The nanobody covered a mostly helical patch on a MarR family transcriptional regulator from Roseobacteraceae, where nonpolar side chains lay among charged ones. All structures and changes in binding described here were predicted, not measured.

The target sequence: MNRDLHARRSAFNDVSRMRSMLFDRMIAPHGITMSQAWLLTQLFIEDDLTQSELAQRMHVGTVAVGGTLNRLEAQGLVERRTDSVDKRAKRVRLTPAAVPVGRAMARCEREINRITYGDIDEGELDAMFATLFRIRENLRAALDAGGADRAVSAPAAS

The starting nanobody, numbered sequentially rather than by an antibody scheme: QVQLQESGGGVVGPGGSLRLACAFSGRTFLIPYEAWFRQTPGEERDFVAAISGGSGRTSYGDFVEGRFTITRDNAKNTVNLQMNFLKPEDTADYYCAALVINPEGTLEFYWGQGTQVTVSS

Structure prediction before any mutation:
Amino acid sequence: MNRDLHARRSAFNDVSRMRSMLFDRMIAPHGITMSQAWLLTQLFIEDDLTQSELAQRMHVGTVAVGGTLNRLEAQGLVERRTDSVDKRAKRVRLTPAAVPVGRAMARCEREINRITYGDIDEGELDAMFATLFRIRENLRAALDAGGADRAVSAPAAS
Amino acid sequence: QVQLQESGGGVVGPGGSLRLACAFSGRTFLIPYEAWFRQTPGEERDFVAAISGGSGRTSYGDFVEGRFTITRDNAKNTVNLQMNFLKPEDTADYYCAALVINPEGTLEFYWGQGTQVTVSS
């Protein structure tokens, strides 16, 4: 029992870390880093976000987001514009040059998923993810109870 | 699901022009980007052009050299590629593509069936 709990903690961390290492290796030839791809994913999901909104979604500081945005803008993959409502804020949106990069990101994600899950029965995967989603909500609720992620828990999907 | 269908391919002489069209249908989701790629046998698909659904901003592969123009016709629900000053090296299968966010929030890249463009004397 105690050995199982220790092994579970290690597996949690290892799975997340190894998937990230594989993604970074696979995406590197396409001229971007894992952190750049992570930010681009947020904009592919919902474009025209402020730097503050991006930081919230990514659970990182706004300075780190700013540095990543500087590099992405220098590569012509994003652009920043002054927000029409809050003129001290800048809105970030994708350029069409991000499309070939998005293709590469989608291919990398598909291949990593094939490597991760390809030999596992769909029924087992469904059960695993159902449990994992419950675990994620438990953690999200605990973070919200601390007040730190109140803004993250508020945004509605489309 | 998003469905894409190309048309307008054919045979043309060097220096000629063709207009490709891509009709898309399916879900009513915002399609943030539509694009054209091309492929010769045994090669990876090369980026030709893209257009943003929101802003209408365009981007082109380096080999285009100002000869192609991508446009969107919202009334016909099509994305078009006007190809001018065609060269033999433009001979390829041309694929329409869409980068889509599905209902689960996942990035997906959808392809059409392809349309052949042949530039020959």

The binder's CDR1 and CDR2 lay over target Pro96 and Val99, CDR3 reached target Phe44, and the framework met target Pro100, Arg103 and Arg107. Each round mutated the reference, the best design so far, initially this one.

In terms of predicted binding, tyrosine in place of Arg57 (CDR2) with isoleucine in place of Leu107 (CDR3) was neither a gain nor a loss. Position 57 traded a salt bridge with target Glu79 for a hydrogen bond to Asp48, while position 107 moved from target Phe44 to Thr41 and Ala106. The exchanges may have balanced, and the reference stayed.

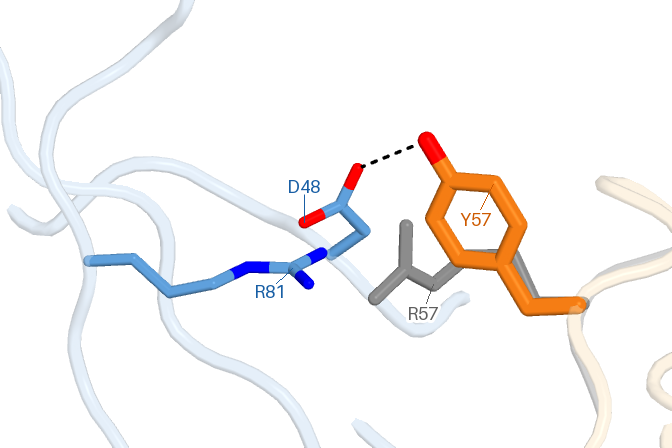
Tyrosine in place of Arg57 near target Asp48 and Arg81, with the old side chain gray, the new orange and the target blue. Each close-up shows one of several predicted models, with close polar atoms joined by dashes; the text counts only contacts that most of the models share.

For arginine in place of Tyr33 and proline in place of Ala35, both in CDR1, the computed call was that binding fell. Tyr33 had packed against target Phe44, Leu94, Pro96 and Val99, and Ala35 had grazed Val99. No reliable pose emerged, so charge on a nonpolar patch and a constrained backbone remained only suspects.

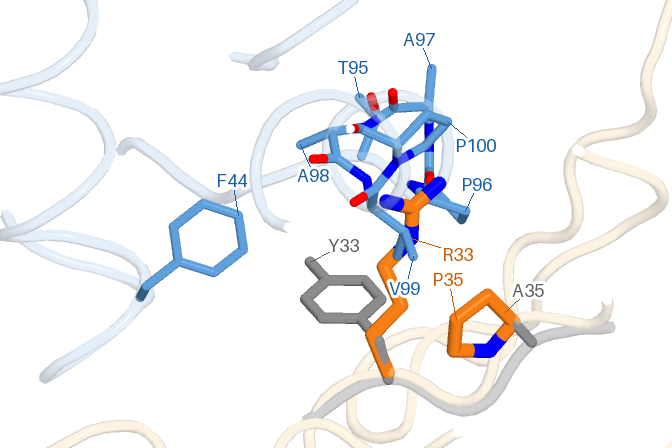
Arginine at 33 and proline at 35, overlaid near target Phe44, Pro96 and Val99.

With valine in place of Tyr33 and lysine in place of Ser59 (CDR2), the modelled association seemed to hold. Valine kept only target Phe44, while lysine added a salt bridge with target Asp47 and a hydrogen bond to the Leu94 backbone, perhaps compensating. Neither was kept.

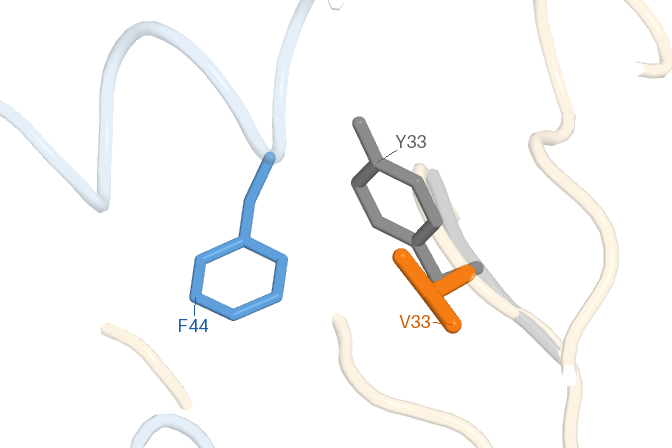
Valine in place of Tyr33, beside target Phe44.

Asparagine in place of Tyr33 with threonine in place of Ser55 (CDR2) left predicted binding about level with the reference, which stayed. Asparagine only brushed target Phe44, and position 55 made no lasting contact either way. The contacts did not explain why losing the ring cost so little.

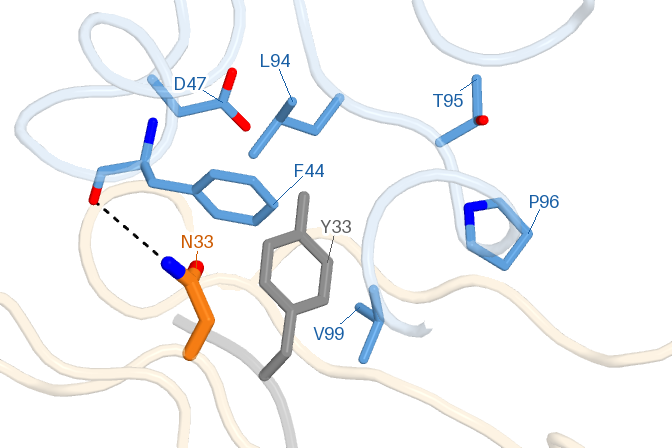
Asparagine in place of Tyr33, with target Phe44, Pro96 and Val99.

The call for phenylalanine in place of Ala50 (CDR2) and tryptophan in place of Phe109 (CDR3) was lower predicted binding. Ala50 had sat against target Pro96 and Val99, and Phe109 against Val99 and Arg103. The variant could not be placed with confidence; either larger side chain might have crowded the interface.

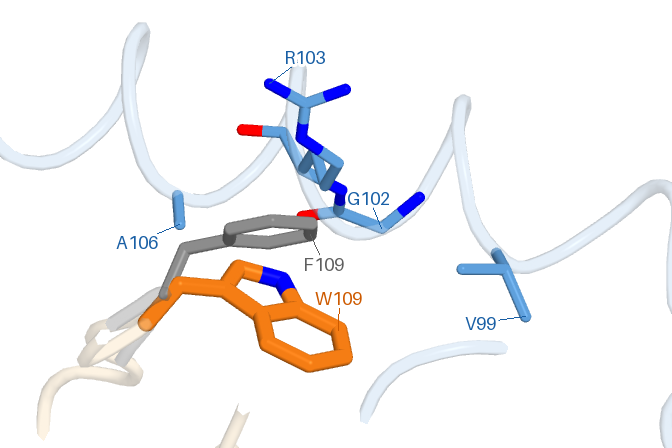
Tryptophan in place of Phe109, near target Val99 and Arg103.

With aspartate in place of Ala35 and tyrosine in place of Leu107, the computed association seemed to deteriorate sharply, leaving no dependable pose. A carboxylate beside target Val99 could have been costly to strip of water, and tyrosine may have fitted poorly where leucine had met target Phe44.

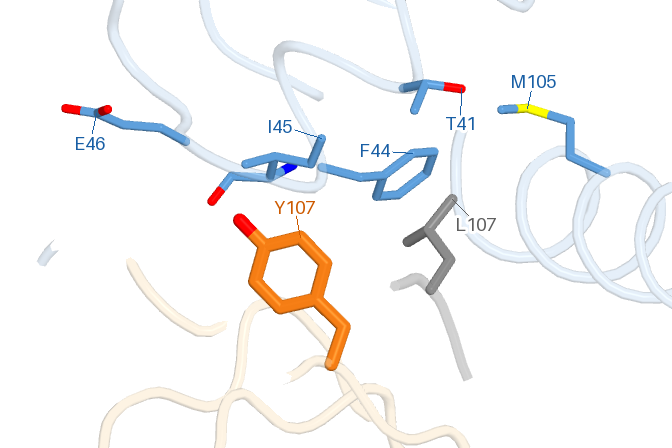
Tyrosine in place of Leu107, overlaid near target Phe44 and Ile45.

Leucine in place of Thr58 (CDR2) with glutamine in place of Phe109 was a predicted step backward. Thr58 had only skimmed target Pro96, so replacing the nonpolar packing on Val99 and Arg103 with a polar amide was the likelier cause, though the pose was too uncertain to tell.

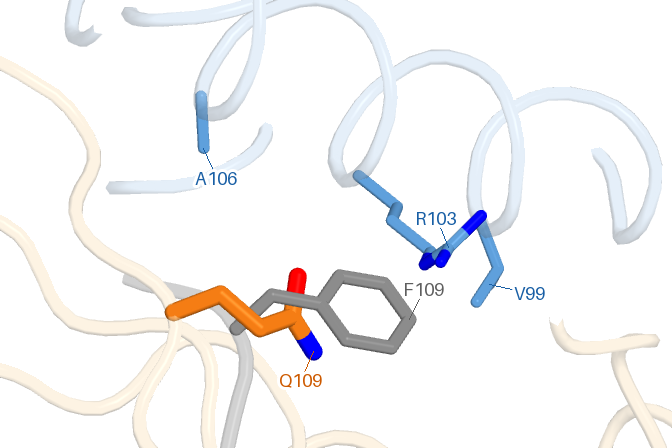
Glutamine in place of Phe109, near target Val99 and Arg103.

For proline in place of Tyr33 and phenylalanine in place of Ile101 (CDR3), computed binding was down, with no trustworthy pose. Both original residues had touched target Phe44. Proline might have distorted CDR1, or the new ring might not have fitted where isoleucine had.

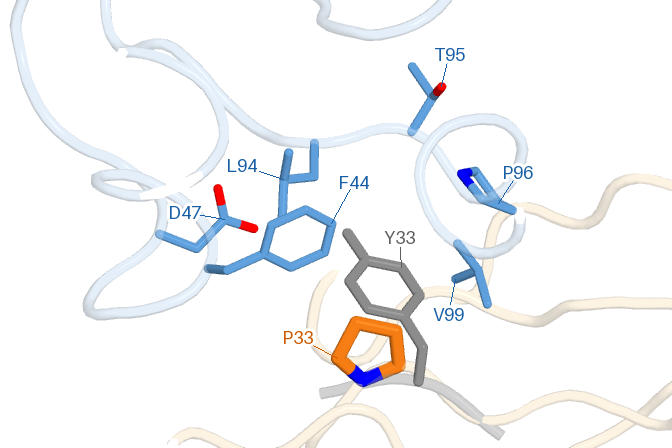
Proline in place of Tyr33, with target Phe44, Pro96 and Val99.

With phenylalanine in place of Ala35 and tyrosine in place of Ser55, the modelled association seemed to weaken, and its geometry was unresolved. Ser55 had no stable contact to lose, which suggested too little room for a ring at position 35, near target Val99.

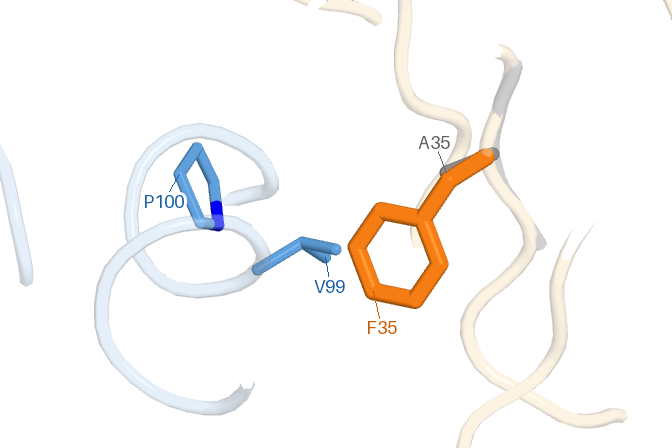
Phenylalanine in place of Ala35, overlaid near target Val99 and Pro100.

Lysine in place of Tyr33 with proline in place of Phe109 was a large step backward in predicted binding. No convincing pose formed. Both aromatic rings on target Val99 were gone, and added charge or a kinked backbone may have compounded the loss.

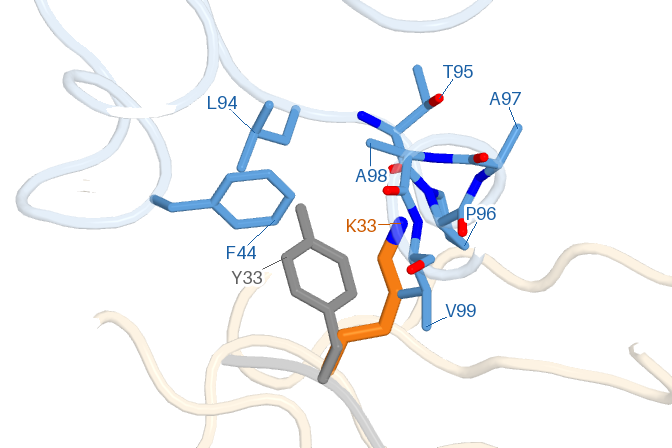
Lysine in place of Tyr33, overlaid near target Phe44, Pro96 and Val99.

The call for lysine in place of Ala35 and leucine in place of Ser59 was a steep predicted drop, without a credible pose. Ser59 had rested on target Pro96 but had earlier tolerated a larger residue, so suspicion fell more on lysine's length and charge beside target Val99.

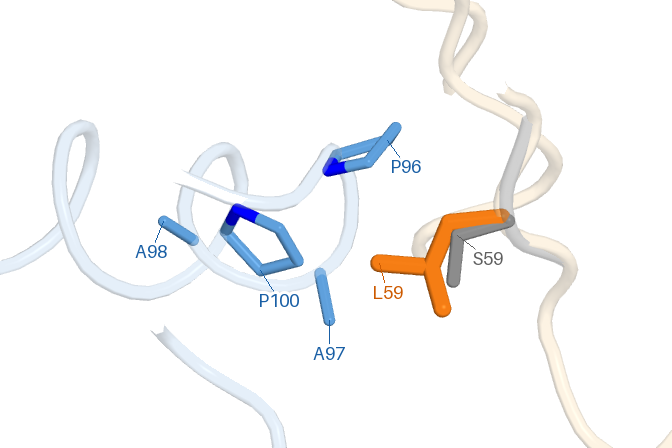
Leucine in place of Ser59, overlaid near target Pro96 and Ala97.

With arginine in place of Pro32 (CDR1) and serine in place of Arg57, the modelled association seemed to improve greatly. Pro32 had made no steady contact, whereas arginine hydrogen-bonded to the backbone of target Phe44 and formed a salt bridge with Asp47. Serine gave up target Glu79 but stayed on Pro96. The new polar anchor plausibly helped, though neither mutation was tested alone. This became the reference.

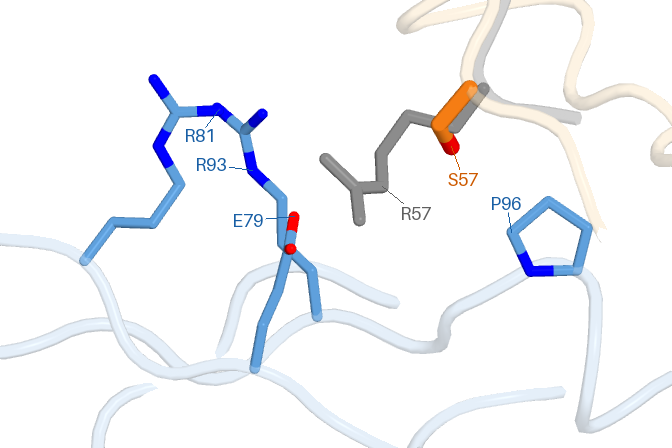
Serine in place of Arg57, with target Glu79 and Pro96.

Tryptophan in place of Ile101 with phenylalanine in place of Leu107 set predicted binding back. Position 101 slid from target Phe44 to Ile45, position 107 kept Phe44 but lost Gly102, and the binder's Leu99 left target Val99. Rings apparently nested less well here than branched aliphatic chains.

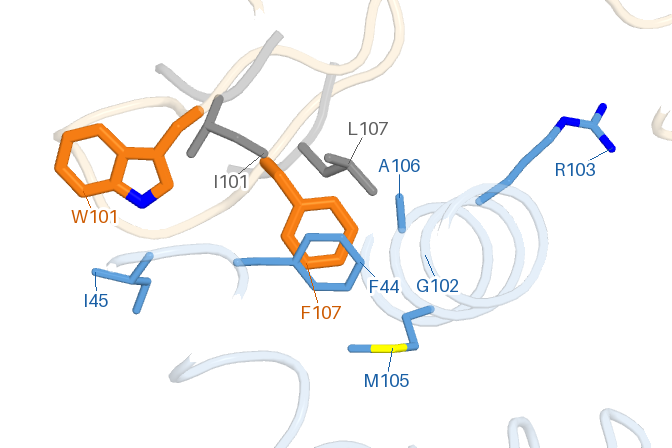
Tryptophan at 101 and phenylalanine at 107, around target Phe44, Ile45 and Gly102.

For phenylalanine in place of Tyr33 and alanine in place of Gly53 (CDR2), computed binding was up, and both were carried forward. In the reference, tyrosine had touched target Pro96 and Val99; phenylalanine also reached Leu94 and Thr95, perhaps settling closer without the hydroxyl. Position 53 stayed off the target, but alanine might have steadied its loop.

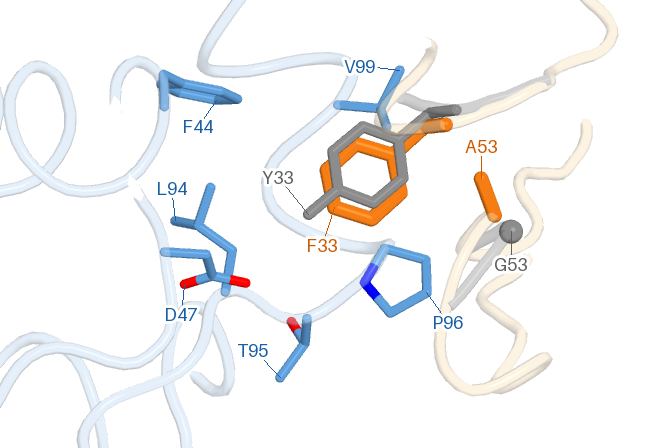
Phenylalanine at 33 and alanine at 53, with target Leu94, Thr95, Pro96 and Val99.

With leucine in place of Arg32 and phenylalanine in place of Leu99 (CDR3), the predicted association seemed to deteriorate. Leucine could not reproduce arginine's salt bridge with target Asp47 or its hydrogen bonds to the Leu43 and Phe44 backbone. The new phenylalanine kept target Val99 but lost Phe44, so either mutation could have contributed.

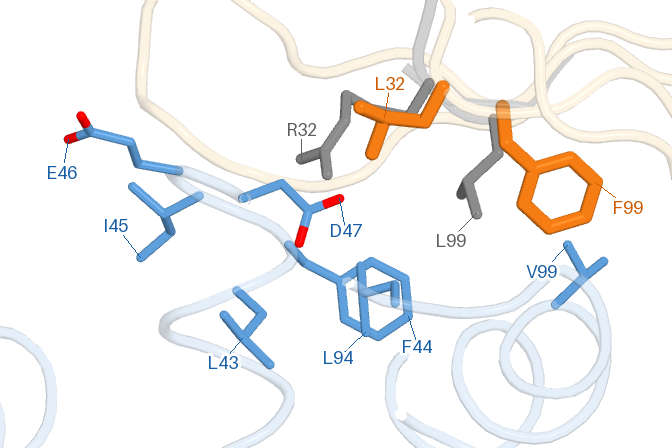
Leucine at 32 and phenylalanine at 99, with target Phe44, Asp47 and Val99.

Tryptophan in place of Ala50 with phenylalanine in place of Ile101 was a major predicted setback, with no settled pose. Alanine had fitted against target Pro96 and Val99, and isoleucine against Phe44 and Ile45. Excess bulk was again a plausible cause.

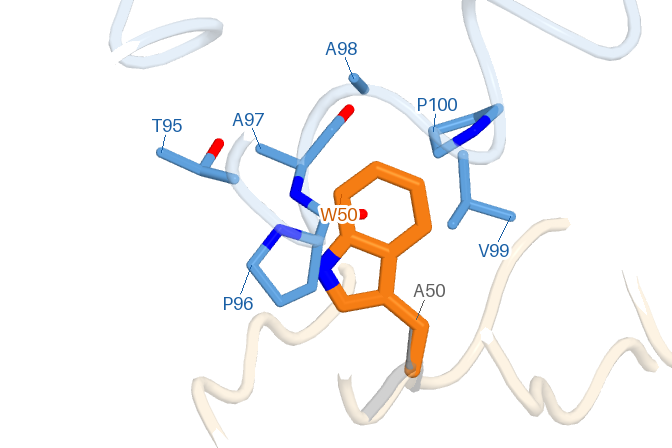
Tryptophan in place of Ala50, overlaid near target Pro96 and Val99.

The call for leucine in place of Glu34 (CDR1) and methionine in place of Phe109 was stronger predicted binding, making this the reference. Position 34 had no steady target contact before or after. Methionine kept only target Arg103, but the binder's Leu99 gained target Gly102 and its Leu107 gained target Met105. A flexible, nonpolar chain may have let CDR3 settle, although Leu34 could have helped indirectly.

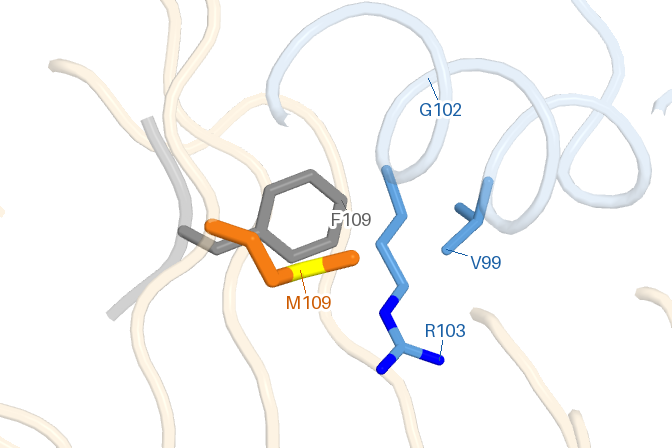
Methionine in place of Phe109, with target Val99, Gly102 and Arg103.

With glutamine in place of Phe33 and threonine in place of Ala50, the computed association seemed to deteriorate severely, and no pose was reliable. Both original residues had covered target Pro96 and Val99. Since asparagine at 33 had been tolerated in an earlier background, threonine's branching may have mattered as much as the lost ring.

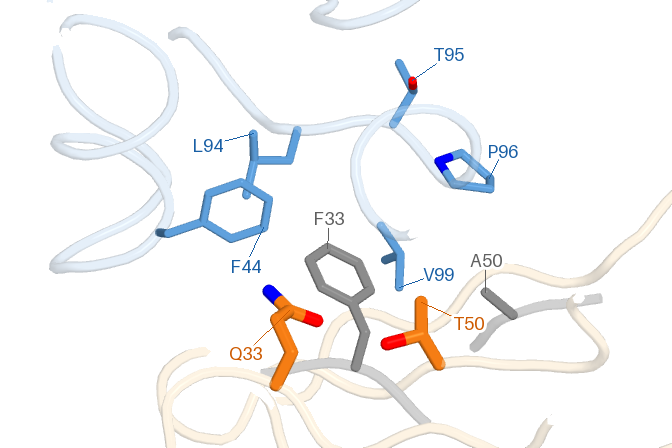
Glutamine at 33 and threonine at 50, with target Pro96 and Val99.

The best design carried Arg32, Phe33, Leu34, Ala53, Ser57 and Met109. Its interface was confidently modelled, and its predicted binding far exceeded that of the start.

The final sequence: QVQLQESGGGVVGPGGSLRLACAFSGRTFLIRFLAWFRQTPGEERDFVAAISAGSGSTSYGDFVEGRFTITRDNAKNTVNLQMNFLKPEDTADYYCAALVINPEGTLEMYWGQGTQVTVSS

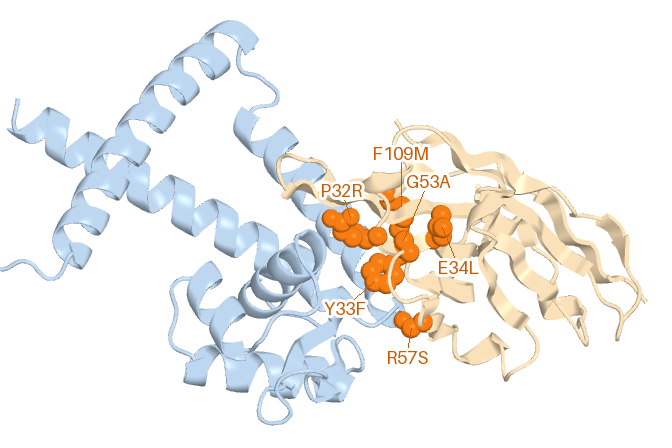
The final complex, target pale blue and binder pale orange, with mutated side chains as orange spheres.

The predictions favored nonpolar cover for target Phe44, Pro96 and Val99, supplied by the binder's Phe33 and aliphatic Leu99, Ile101 and Leu107. They favored arginine at binder position 32 for the target Phe44 backbone, although its Asp47 salt bridge was absent from the final model, and accepted a small serine at 57. Target Arg103 suited flexible methionine at 109 alongside the untested framework residues Phe37 and Trp111, while the binder's Glu44 paired with target Arg103 and Arg107.

With the caution that mutations always came in pairs, the predictions argued against replacing the binder's small Ala35 or Ala50, against rings at 99, 101 or 107, against positive charge or proline at 33, and against tryptophan, glutamine or proline at 109.